A nanobody against Spb1 from Giardia intestinalis

The surface this nanobody covers is mostly helical, a hydrophobic patch with charged side chains around it. It belongs to our target, the rRNA methyltransferase Spb1 from Giardia intestinalis.

Here is the target: MDFEARNKMSLSAVEKHNATLSTIQERLKNVFPDAKLIKVIDNTPPQSIGKGAHVTLQINCSDFKGLTLIRRHRLVSAVVDDLVESNRIHAISYLLSDK

And here is the starting nanobody: QVQLVESGGGLVQAGGSLRLSCAASGSISGFIAMGWYRQAPGKERELVAAIYISIGKEYYADSVKGRFTISRDNAKNTVYLQMNSLKPEDTAVYYCAAKGADPPTLYWGQGTQVTVSS

The predicted pose of the binder on its target:
């Protein structure tokens, strides 16, 4: 593989990676329209670009009131389960608050 | 095991309507969410609409907002997708999906073809 072909593969992987982050943001905003904070934090190591995103999903939303921590995690993970199944997301961490 | 059975797909002219049904083999009240994904040839499967049981909210992809409506009938353990003002770009295999709460399992139906002709 020559240098130019390798660089094109890296740029395509970066574009798909960024599209994944954008998709997560859009879905969370639509599911939690009243959230005071929605932040998709990209924790993906540079060498892992193209091998599935590592994200922290930070959401402050009153929709979480009355839900256990496990239920909050499951609610949020359901938004992106298909992206996990398709290996677009490799790891997820959660920072969820009912404020 | 929960089984999801889709029905209601078919061929329809642009501007027309279809209603998809997804019957679950058990109670849907224990699910986190149920909804619909679609996959057109050469494209990634995308989330189209969902109903989030525990918070009572509905999700719609931007491309279908105002045209599609998700609803549920808890007594029949069924979720519906009413698709109005259909466009050729809505052509896809539509999959019913459900997220179980315990265990946290993602269940899929077999898919139903929707074809919208111009």
């Amino acid at each position: 593989m020559d240098f130019e072909a390798r660089n094109k593969m890296s740029l395509s992987a970066v574009e798909k990676h960024n599209a994944t982050l954008s998709t997560i943001q859009e879905r969370l905003k639509n599911v939690f329209p009243d959230a005071k904070l929605i932040k998709v934090i990209d924790n993906t190591p540079p060498q892992s670009i193209g091998k599935g995103a590592h994200v922290t999903l930070q959401i402050n939303c009153s929709d979480f009131k009355g839900l256990t921590l496990i239920r909050r995690h499951r609610l949020v993970s359901a938004v992106v389960d298909d992206l996990v199944e398709s290996n677009r997301i490799h790891a997820i961490s959660y920072l969820l608050s009912d404020k | 095991q929960v089984q999801l059975v889709e029905s209601g797909g078919g061929l329809v002219q642009a501007g027309g309507s279809l209603r998809l049904s997804c019957a679950a083999s058990g109670s849907i009240s224990g699910f986190i969410a149920m909804g619909w994904y679609r996959q057109a040839p050469g494209k990634e499967r995308e989330l189209v609409a969902a109903i989030y049981i525990s918070i009572g909210k509905e999700y719609y992809a931007d491309s279908v907002k105002g045209r599609f409506t998700i609803s549920r009938d808890n007594a029949k353990n069924t979720v519906y997708l009413q698709m109005n003002s259909l466009k050729p770009e809505d052509t896809a295999v539509y999959y019913c999906a459900a997220k179980g709460a315990d265990p946290p399992t993602l269940y899929w139906g077999q898919g139903t073809q929707v074809t919208v002709s111009s």

Every structure and binding effect here is computed, not measured. Numbering is sequential along each chain, with no antibody scheme. Mutations are always in the binder, and we compare each mutant with the reference, the best design so far.

We begin with Tyr52Asp, Pro104Leu and Leu106Lys. Tyr52, in CDR2, lies against target Val31, Leu75 and Val79, while CDR3's Pro104 and Leu106 meet target Arg74 and Asp81. These mutations are predicted to leave the nanobody binding far less tightly. No reliable pose emerges. A charge on the hydrophobic patch is one suspect, but we cannot separate the three changes.

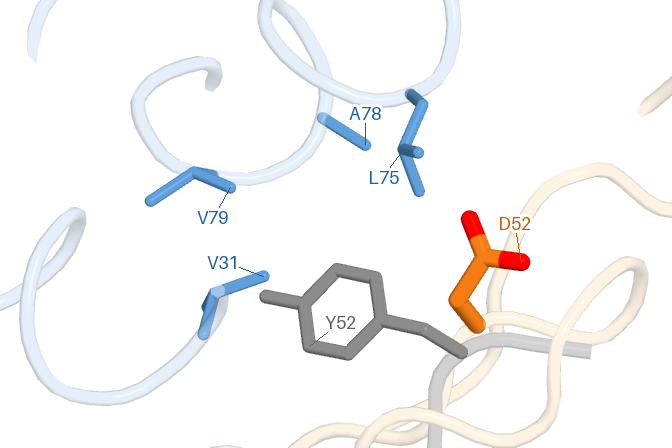
Tyr52Asp, with the old side chain gray, the new one orange, and target Val31, Leu75, Ala78 and Val79 blue. Dashes in these pictures mark polar contacts in a single prediction; only those that persist from model to model count as bonds in the text.

Thr105Pro changes a CDR3 residue with no lasting target contact. Its predicted affinity is diminished. The binder sits differently, with the proline grazing target Asn30, perhaps because the ring restricts the loop's shape.

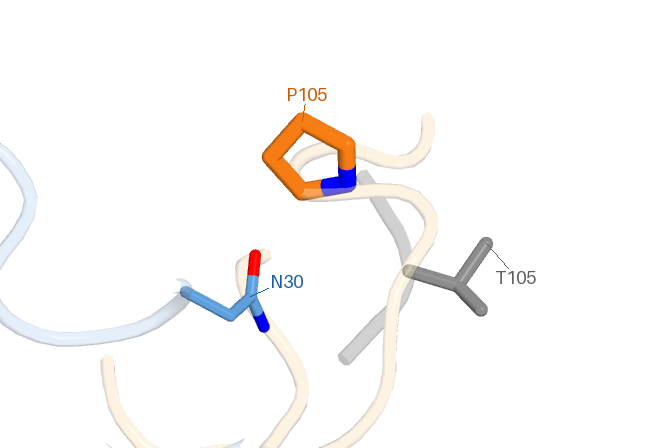
Thr105Pro near target Asn30, with the binders overlaid.

Now take Ile32Asp, Ile55Met and Tyr59Glu. CDR1's Ile32 rests on target Arg71, Arg74 and Leu75. In CDR2, Ile55 shares that leucine, and Tyr59 covers target Arg27, Asn30 and Val31. This mutant is expected to bind far less tightly. It has no convincing placement, possibly because carboxylates replace nonpolar packing poorly, even near arginines.

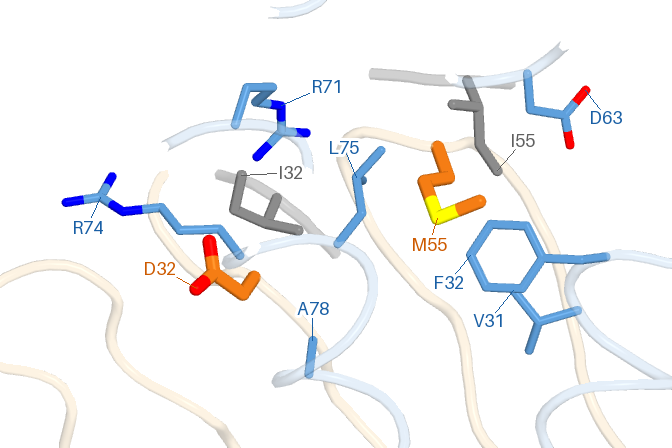
Ile55Met and Ile32Asp among target Val31, Phe32, Arg71, Arg74 and Leu75.

Ile32Val shortens that same isoleucine, alongside Ala101Tyr and Asp102Ser in CDR3. Ala101's backbone hydrogen-bonds to target Arg74, which Asp102 only brushes. The prediction flags this mutant as probably far looser. Its pose is uncertain, so contacts offer no explanation.

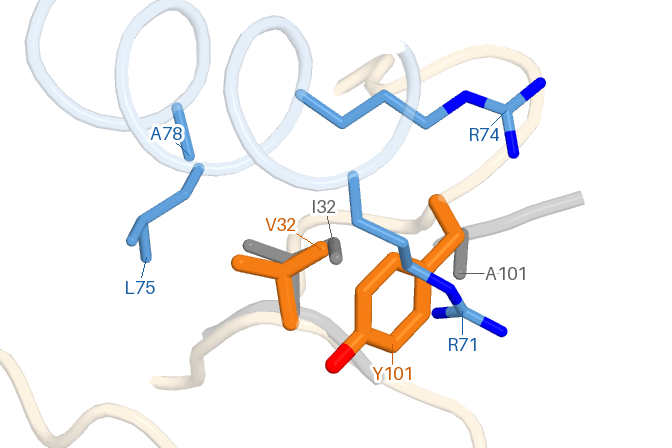
Ile32Val and Ala101Tyr overlaid near target Arg71, Arg74, Leu75 and Ala78.

Tyr59Leu alone replaces the ring over target Arg27, Asn30 and Val31. The computed binding outlook is very negative. No dependable pose remains, suggesting that hydrophobicity is not enough here.

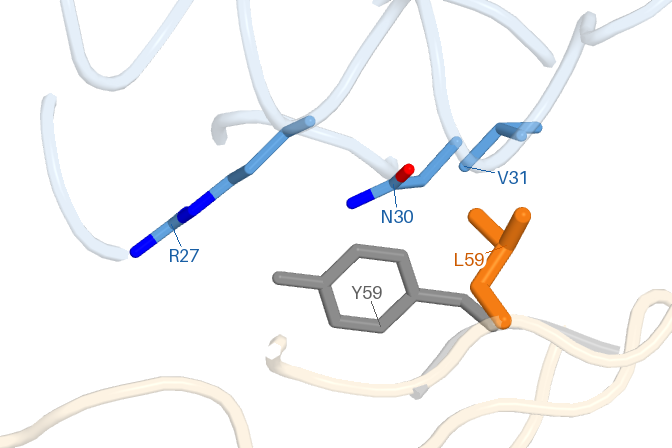
Tyr59Leu overlaid beside target Arg27, Asn30 and Val31.

Tyr59Gln offers the same target residues a polar amide. Relative to the reference, it greatly weakens the predicted association, again without a settled pose. Taken with leucine, this suggests that the site favors tyrosine's broad ring, perhaps with its hydroxyl.

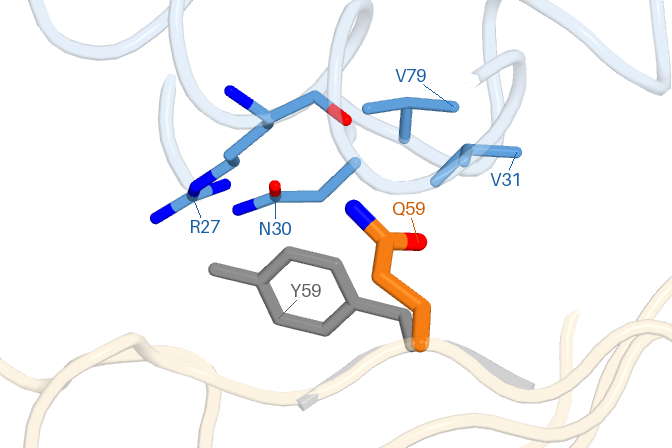
Tyr59Gln overlaid beside target Arg27, Asn30, Val31 and Val79.

Next come Tyr52Arg, Glu58Pro and Asp102Ala. Tyr52 occupies the hydrophobic patch, while Glu58 and Asp102 skim target Asn30 and Arg74. The mutant is predicted to bind far less tightly. It cannot be placed reliably; burying a charge or constraining CDR2 with proline could be responsible.

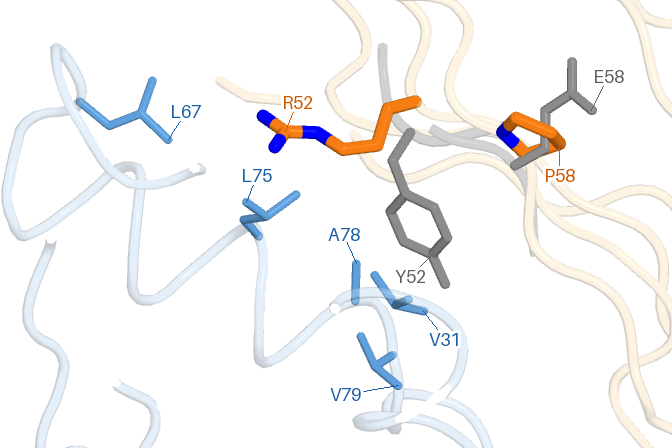
Tyr52Arg and Glu58Pro overlaid near target Val31, Leu67, Leu75 and Val79.

Consider Ala33Val, Lys99Leu and Pro104Gln. CDR1's Ala33 just reaches target Ala78. CDR3's Lys99 lies against that alanine and forms a salt bridge with target Asp81, and Pro104 meets target Arg74. Predicted affinity is greatly diminished, and no clear pose appears. Leucine cannot make the salt bridge, which may contribute.

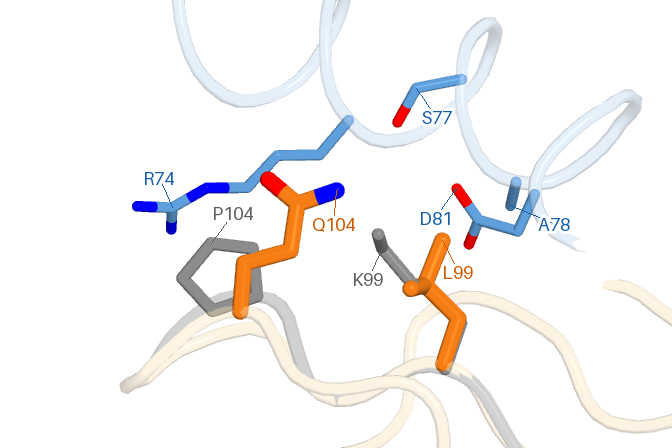
Pro104Gln and Lys99Leu overlaid near target Arg74, Ser77, Ala78 and Asp81.

Lys57Arg changes a CDR2 lysine that pairs with target Asp34 and Asp63. With it, the binder is expected to bind far more tightly, and this becomes the reference. Arginine gives up Asp34 but keeps the Asp63 bridge, lies against target Val31 and Pro33, and hydrogen-bonds to Val31's backbone. Binder Ile55 also gains target Phe32. The flat guanidinium group plausibly helps by combining charge, packing and hydrogen bonding.

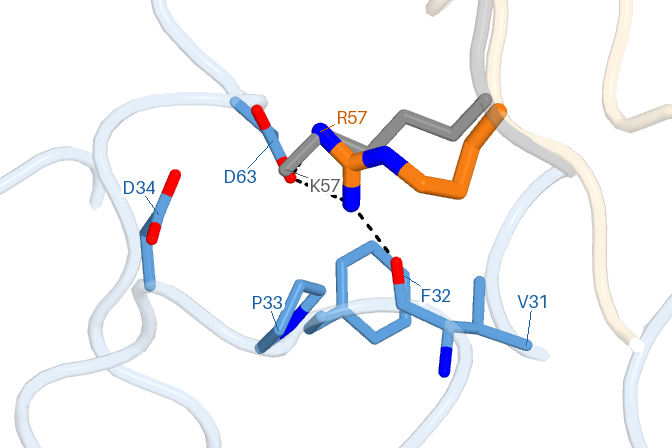
Lys57Arg among target Val31, Phe32, Pro33, Asp34 and Asp63.

Tyr52Phe removes the hydroxyl from a ring now touching target Val31, Leu75, Ala78 and Val79. The prediction flags it as probably tighter, and we carry it forward. Phenylalanine keeps these neighbors, although binder Tyr37 loses its hydrogen bond to target Asp82. Such a nonpolar site presumably offers little in return for stripping water from a hydroxyl.

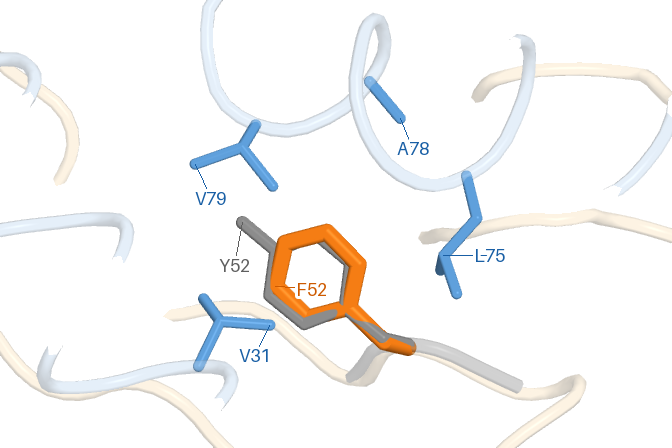
Tyr52Phe against target Val31, Leu75, Ala78 and Val79.

Phe52Tyr restores that hydroxyl, together with Pro103Gly and Leu106Arg. Pro103 has no persistent partner, and Leu106 touches target Asp81. The computed binding outlook is about neutral, so the reference stays. The ring's contacts persist and Gly103 remains free, while Arg106 bridges to target Asp81 and Glu85 and touches Asp82. Binder Lys99, Pro104 and Trp108 lose interactions with target Ser77, Arg74 and Glu85, respectively, so gains and losses may cancel.

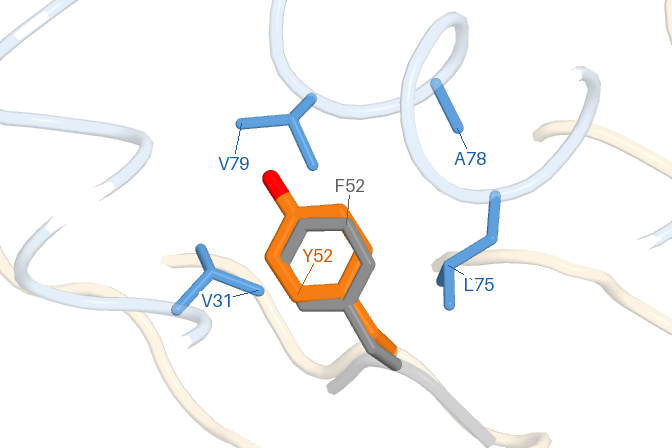
Phe52Tyr against target Val31, Leu75, Ala78 and Val79.

Arg57Pro, Pro104Ile and Leu106Phe replace the arginine at target Val31, Pro33 and Asp63, plus the CDR3 residues on target Arg74 and Asp81. Relative to the reference, the modelled association is much weaker. There is no trustworthy pose, though proline's lack of charge and hydrogen-bond donors at 57 is a plausible cause.

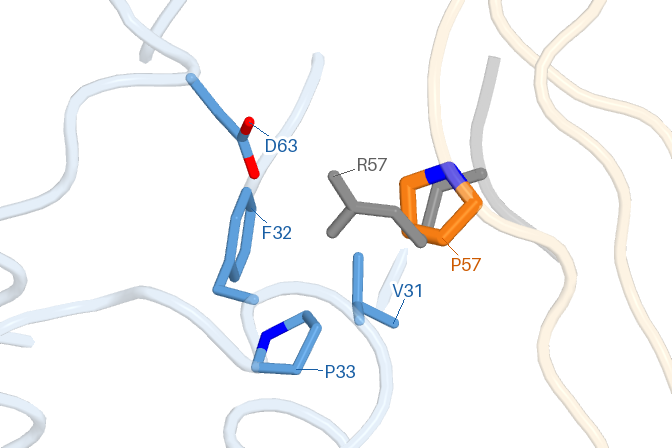
Arg57Pro overlaid near target Val31, Phe32, Pro33 and Asp63.

Arg57Ile changes only that arginine. It is predicted to leave the nanobody binding far less tightly. Isoleucine retains just the packing against target Val31, suggesting that this position needs reach and polar interactions too.

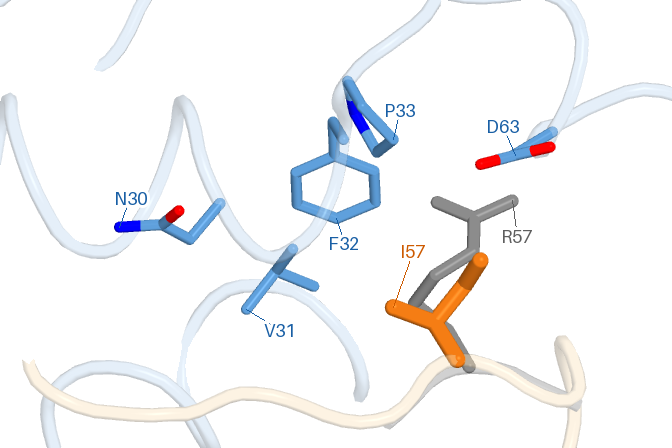
Arg57Ile among target Asn30, Val31, Phe32, Pro33 and Asp63.

Now Tyr59Leu joins Asp102Asn and Leu106Gly. In this reference, Tyr59 also hydrogen-bonds to target Glu26, Asp102 pairs with target Arg71 and Arg74, and Leu106 meets target Asp81. The mutant is expected to bind far less tightly. Leu59 touches only target Arg27, Asn102 grazes Arg74, and Gly106 loses contact. Binder Arg57 gains target Asp34, but framework contacts with target Arg27, Asn30 and Arg88 disappear. Given its effect alone, Tyr59Leu probably contributes.

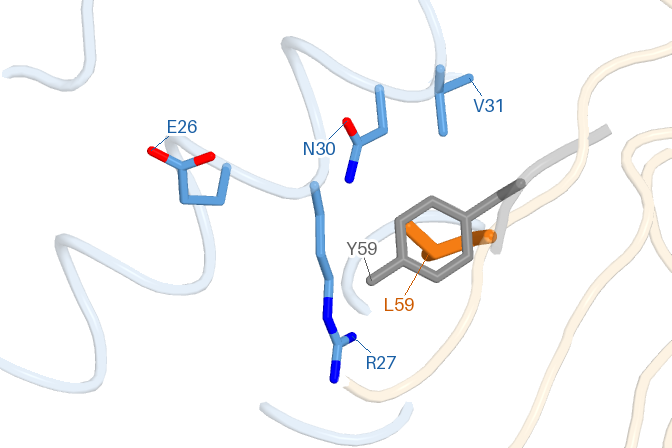
Tyr59Leu beside target Glu26, Arg27, Asn30 and Val31.

Ser54Thr adds a methyl group to a CDR2 residue that scarcely reaches target Leu75. The prediction flags it as probably tighter, and it becomes the reference. Threonine settles against target Leu67, which likely extends the hydrophobic contact.

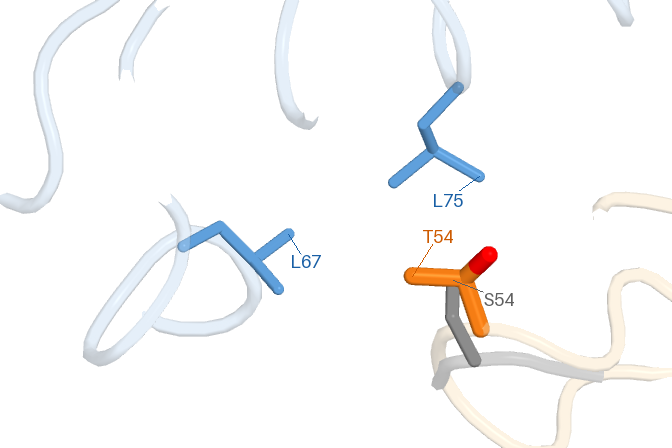
Ser54Thr near target Leu67 and Leu75.

Arg57Lys puts lysine back where arginine meets target Val31, Pro33 and Asp63. The computed binding outlook is negative. Lysine bridges to target Asp34 and Asp63 but lacks arginine's packing and backbone hydrogen bond. Elsewhere, binder Asp102 gains target Arg71, and binder Tyr60 replaces Lys65 in bonding to target Asn30. Charge alone seems insufficient at 57.

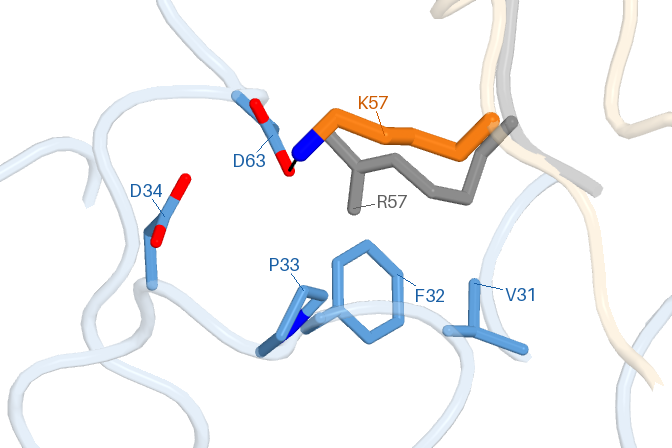
Arg57Lys among target Val31, Phe32, Pro33, Asp34 and Asp63.

Leu106Glu substitutes an acid for the leucine on target Asp81. Relative to the reference, the predicted association is about unchanged, so we keep leucine. Like charges now sit close together, binder Glu44 loses its bridges to target Lys16 and Arg88, and Thr54 leaves target Leu67. New framework contacts with target Asp81, Asp82 and Ser86 may compensate.

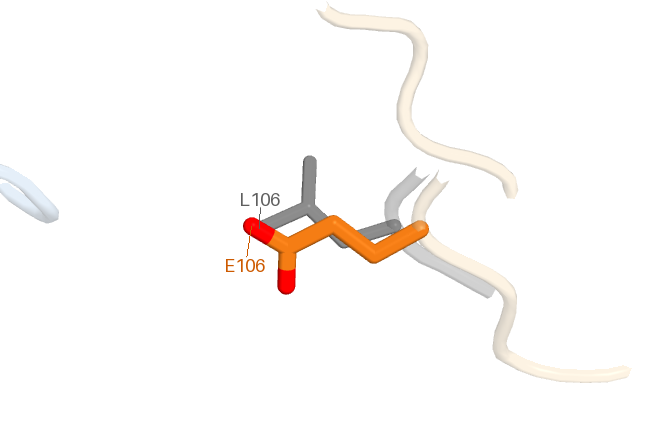
Leu106Glu in overlay, with no target residue near enough to draw.

Take Glu58Ile, Gly100Thr and Ala101Glu together. Of the old residues, only Ala101 holds the target steadily, through its backbone bond to Arg74. This mutant is predicted to bind more tightly, and all three mutations carry forward. Glu101 keeps that bond and adds packing and a salt bridge with target Arg71. Ile58 brushes target Asn30, and Thr100 has no stable partner. Binder Arg57 trades target Val31 for Asp34, Tyr59 gains packing with target Glu26, and Tyr60 takes over from Lys65 at target Asn30. The Arg71 bridge is an attractive explanation, but no mutant isolates it.

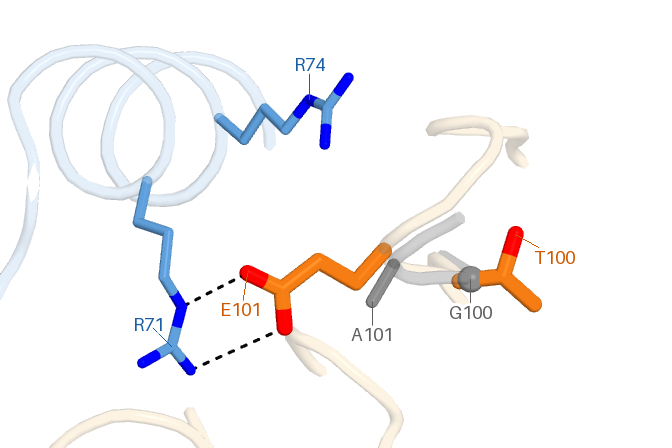
Ala101Glu and Gly100Thr near target Arg71 and Arg74.

Now consider Arg57Gln, Tyr59Asp and Asp102Thr. Arg57 engages target Pro33, Asp34 and Asp63, Tyr59 spans target Glu26, Arg27, Asn30 and Val31, and Asp102 lightly touches target Arg74. Predicted affinity is greatly diminished, with no credible pose. That fits the sensitivity we have seen at 57 and 59 separately.

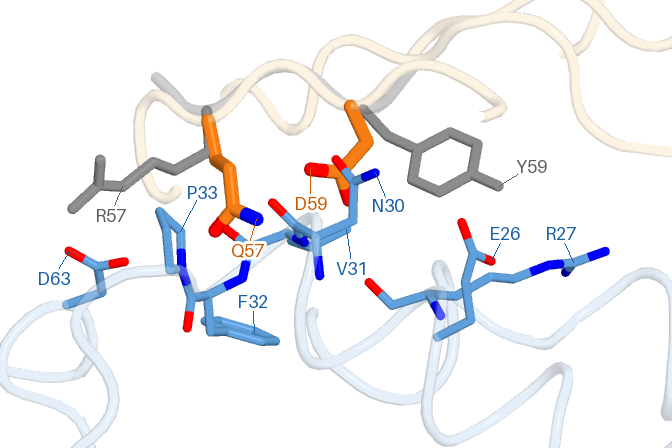
Tyr59Asp and Arg57Gln overlaid near target Glu26, Arg27, Asn30, Val31, Pro33 and Asp63.

The best design therefore carries Tyr52Phe, Ser54Thr, Lys57Arg, Glu58Ile, Gly100Thr and Ala101Glu. Its interface is modelled with confidence, and it is predicted to bind far more tightly than the starting nanobody.

Here is its sequence: QVQLVESGGGLVQAGGSLRLSCAASGSISGFIAMGWYRQAPGKERELVAAIFITIGRIYYADSVKGRFTISRDNAKNTVYLQMNSLKPEDTAVYYCAAKTEDPPTLYWGQGTQVTVSS

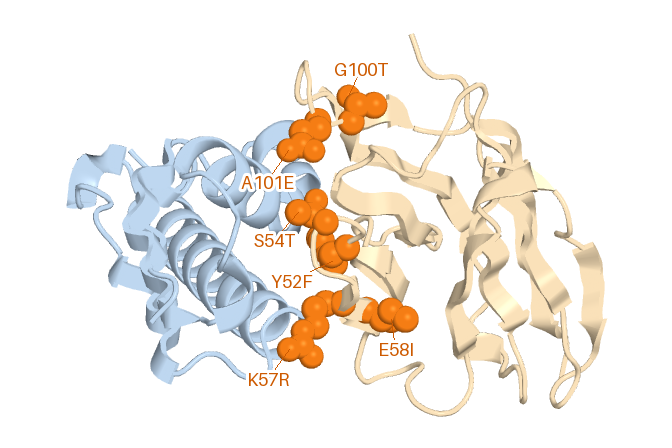
The whole final complex, with the target pale blue, the binder pale orange and the mutated side chains as orange spheres.

So what does this target want? The predictions favor an interface centered on CDR2. Phenylalanine at 52 covers the target's Val31, Leu75, Ala78 and Val79, supported by the binder's Ile32 and Ile55, and threonine at 54 reaches target Leu67. Arginine at 57 combines packing with a charge suited to target Asp34 and Asp63, and tyrosine at 59 lies along the helix bearing target Arg27 and Asn30.

Around that center, the favored design pairs opposite charges: binder Lys99 with target Asp81, Glu101 with target Arg71, and Glu44 with target Lys16 and Arg88, though none of these binder positions is mutated alone. Position 106 appears to tolerate either charge. The predictions argue against replacing Arg57 or Tyr59 and against proline at 105. More tentatively, since the evidence comes from combined mutations, they also argue against charged side chains at 32 and 52.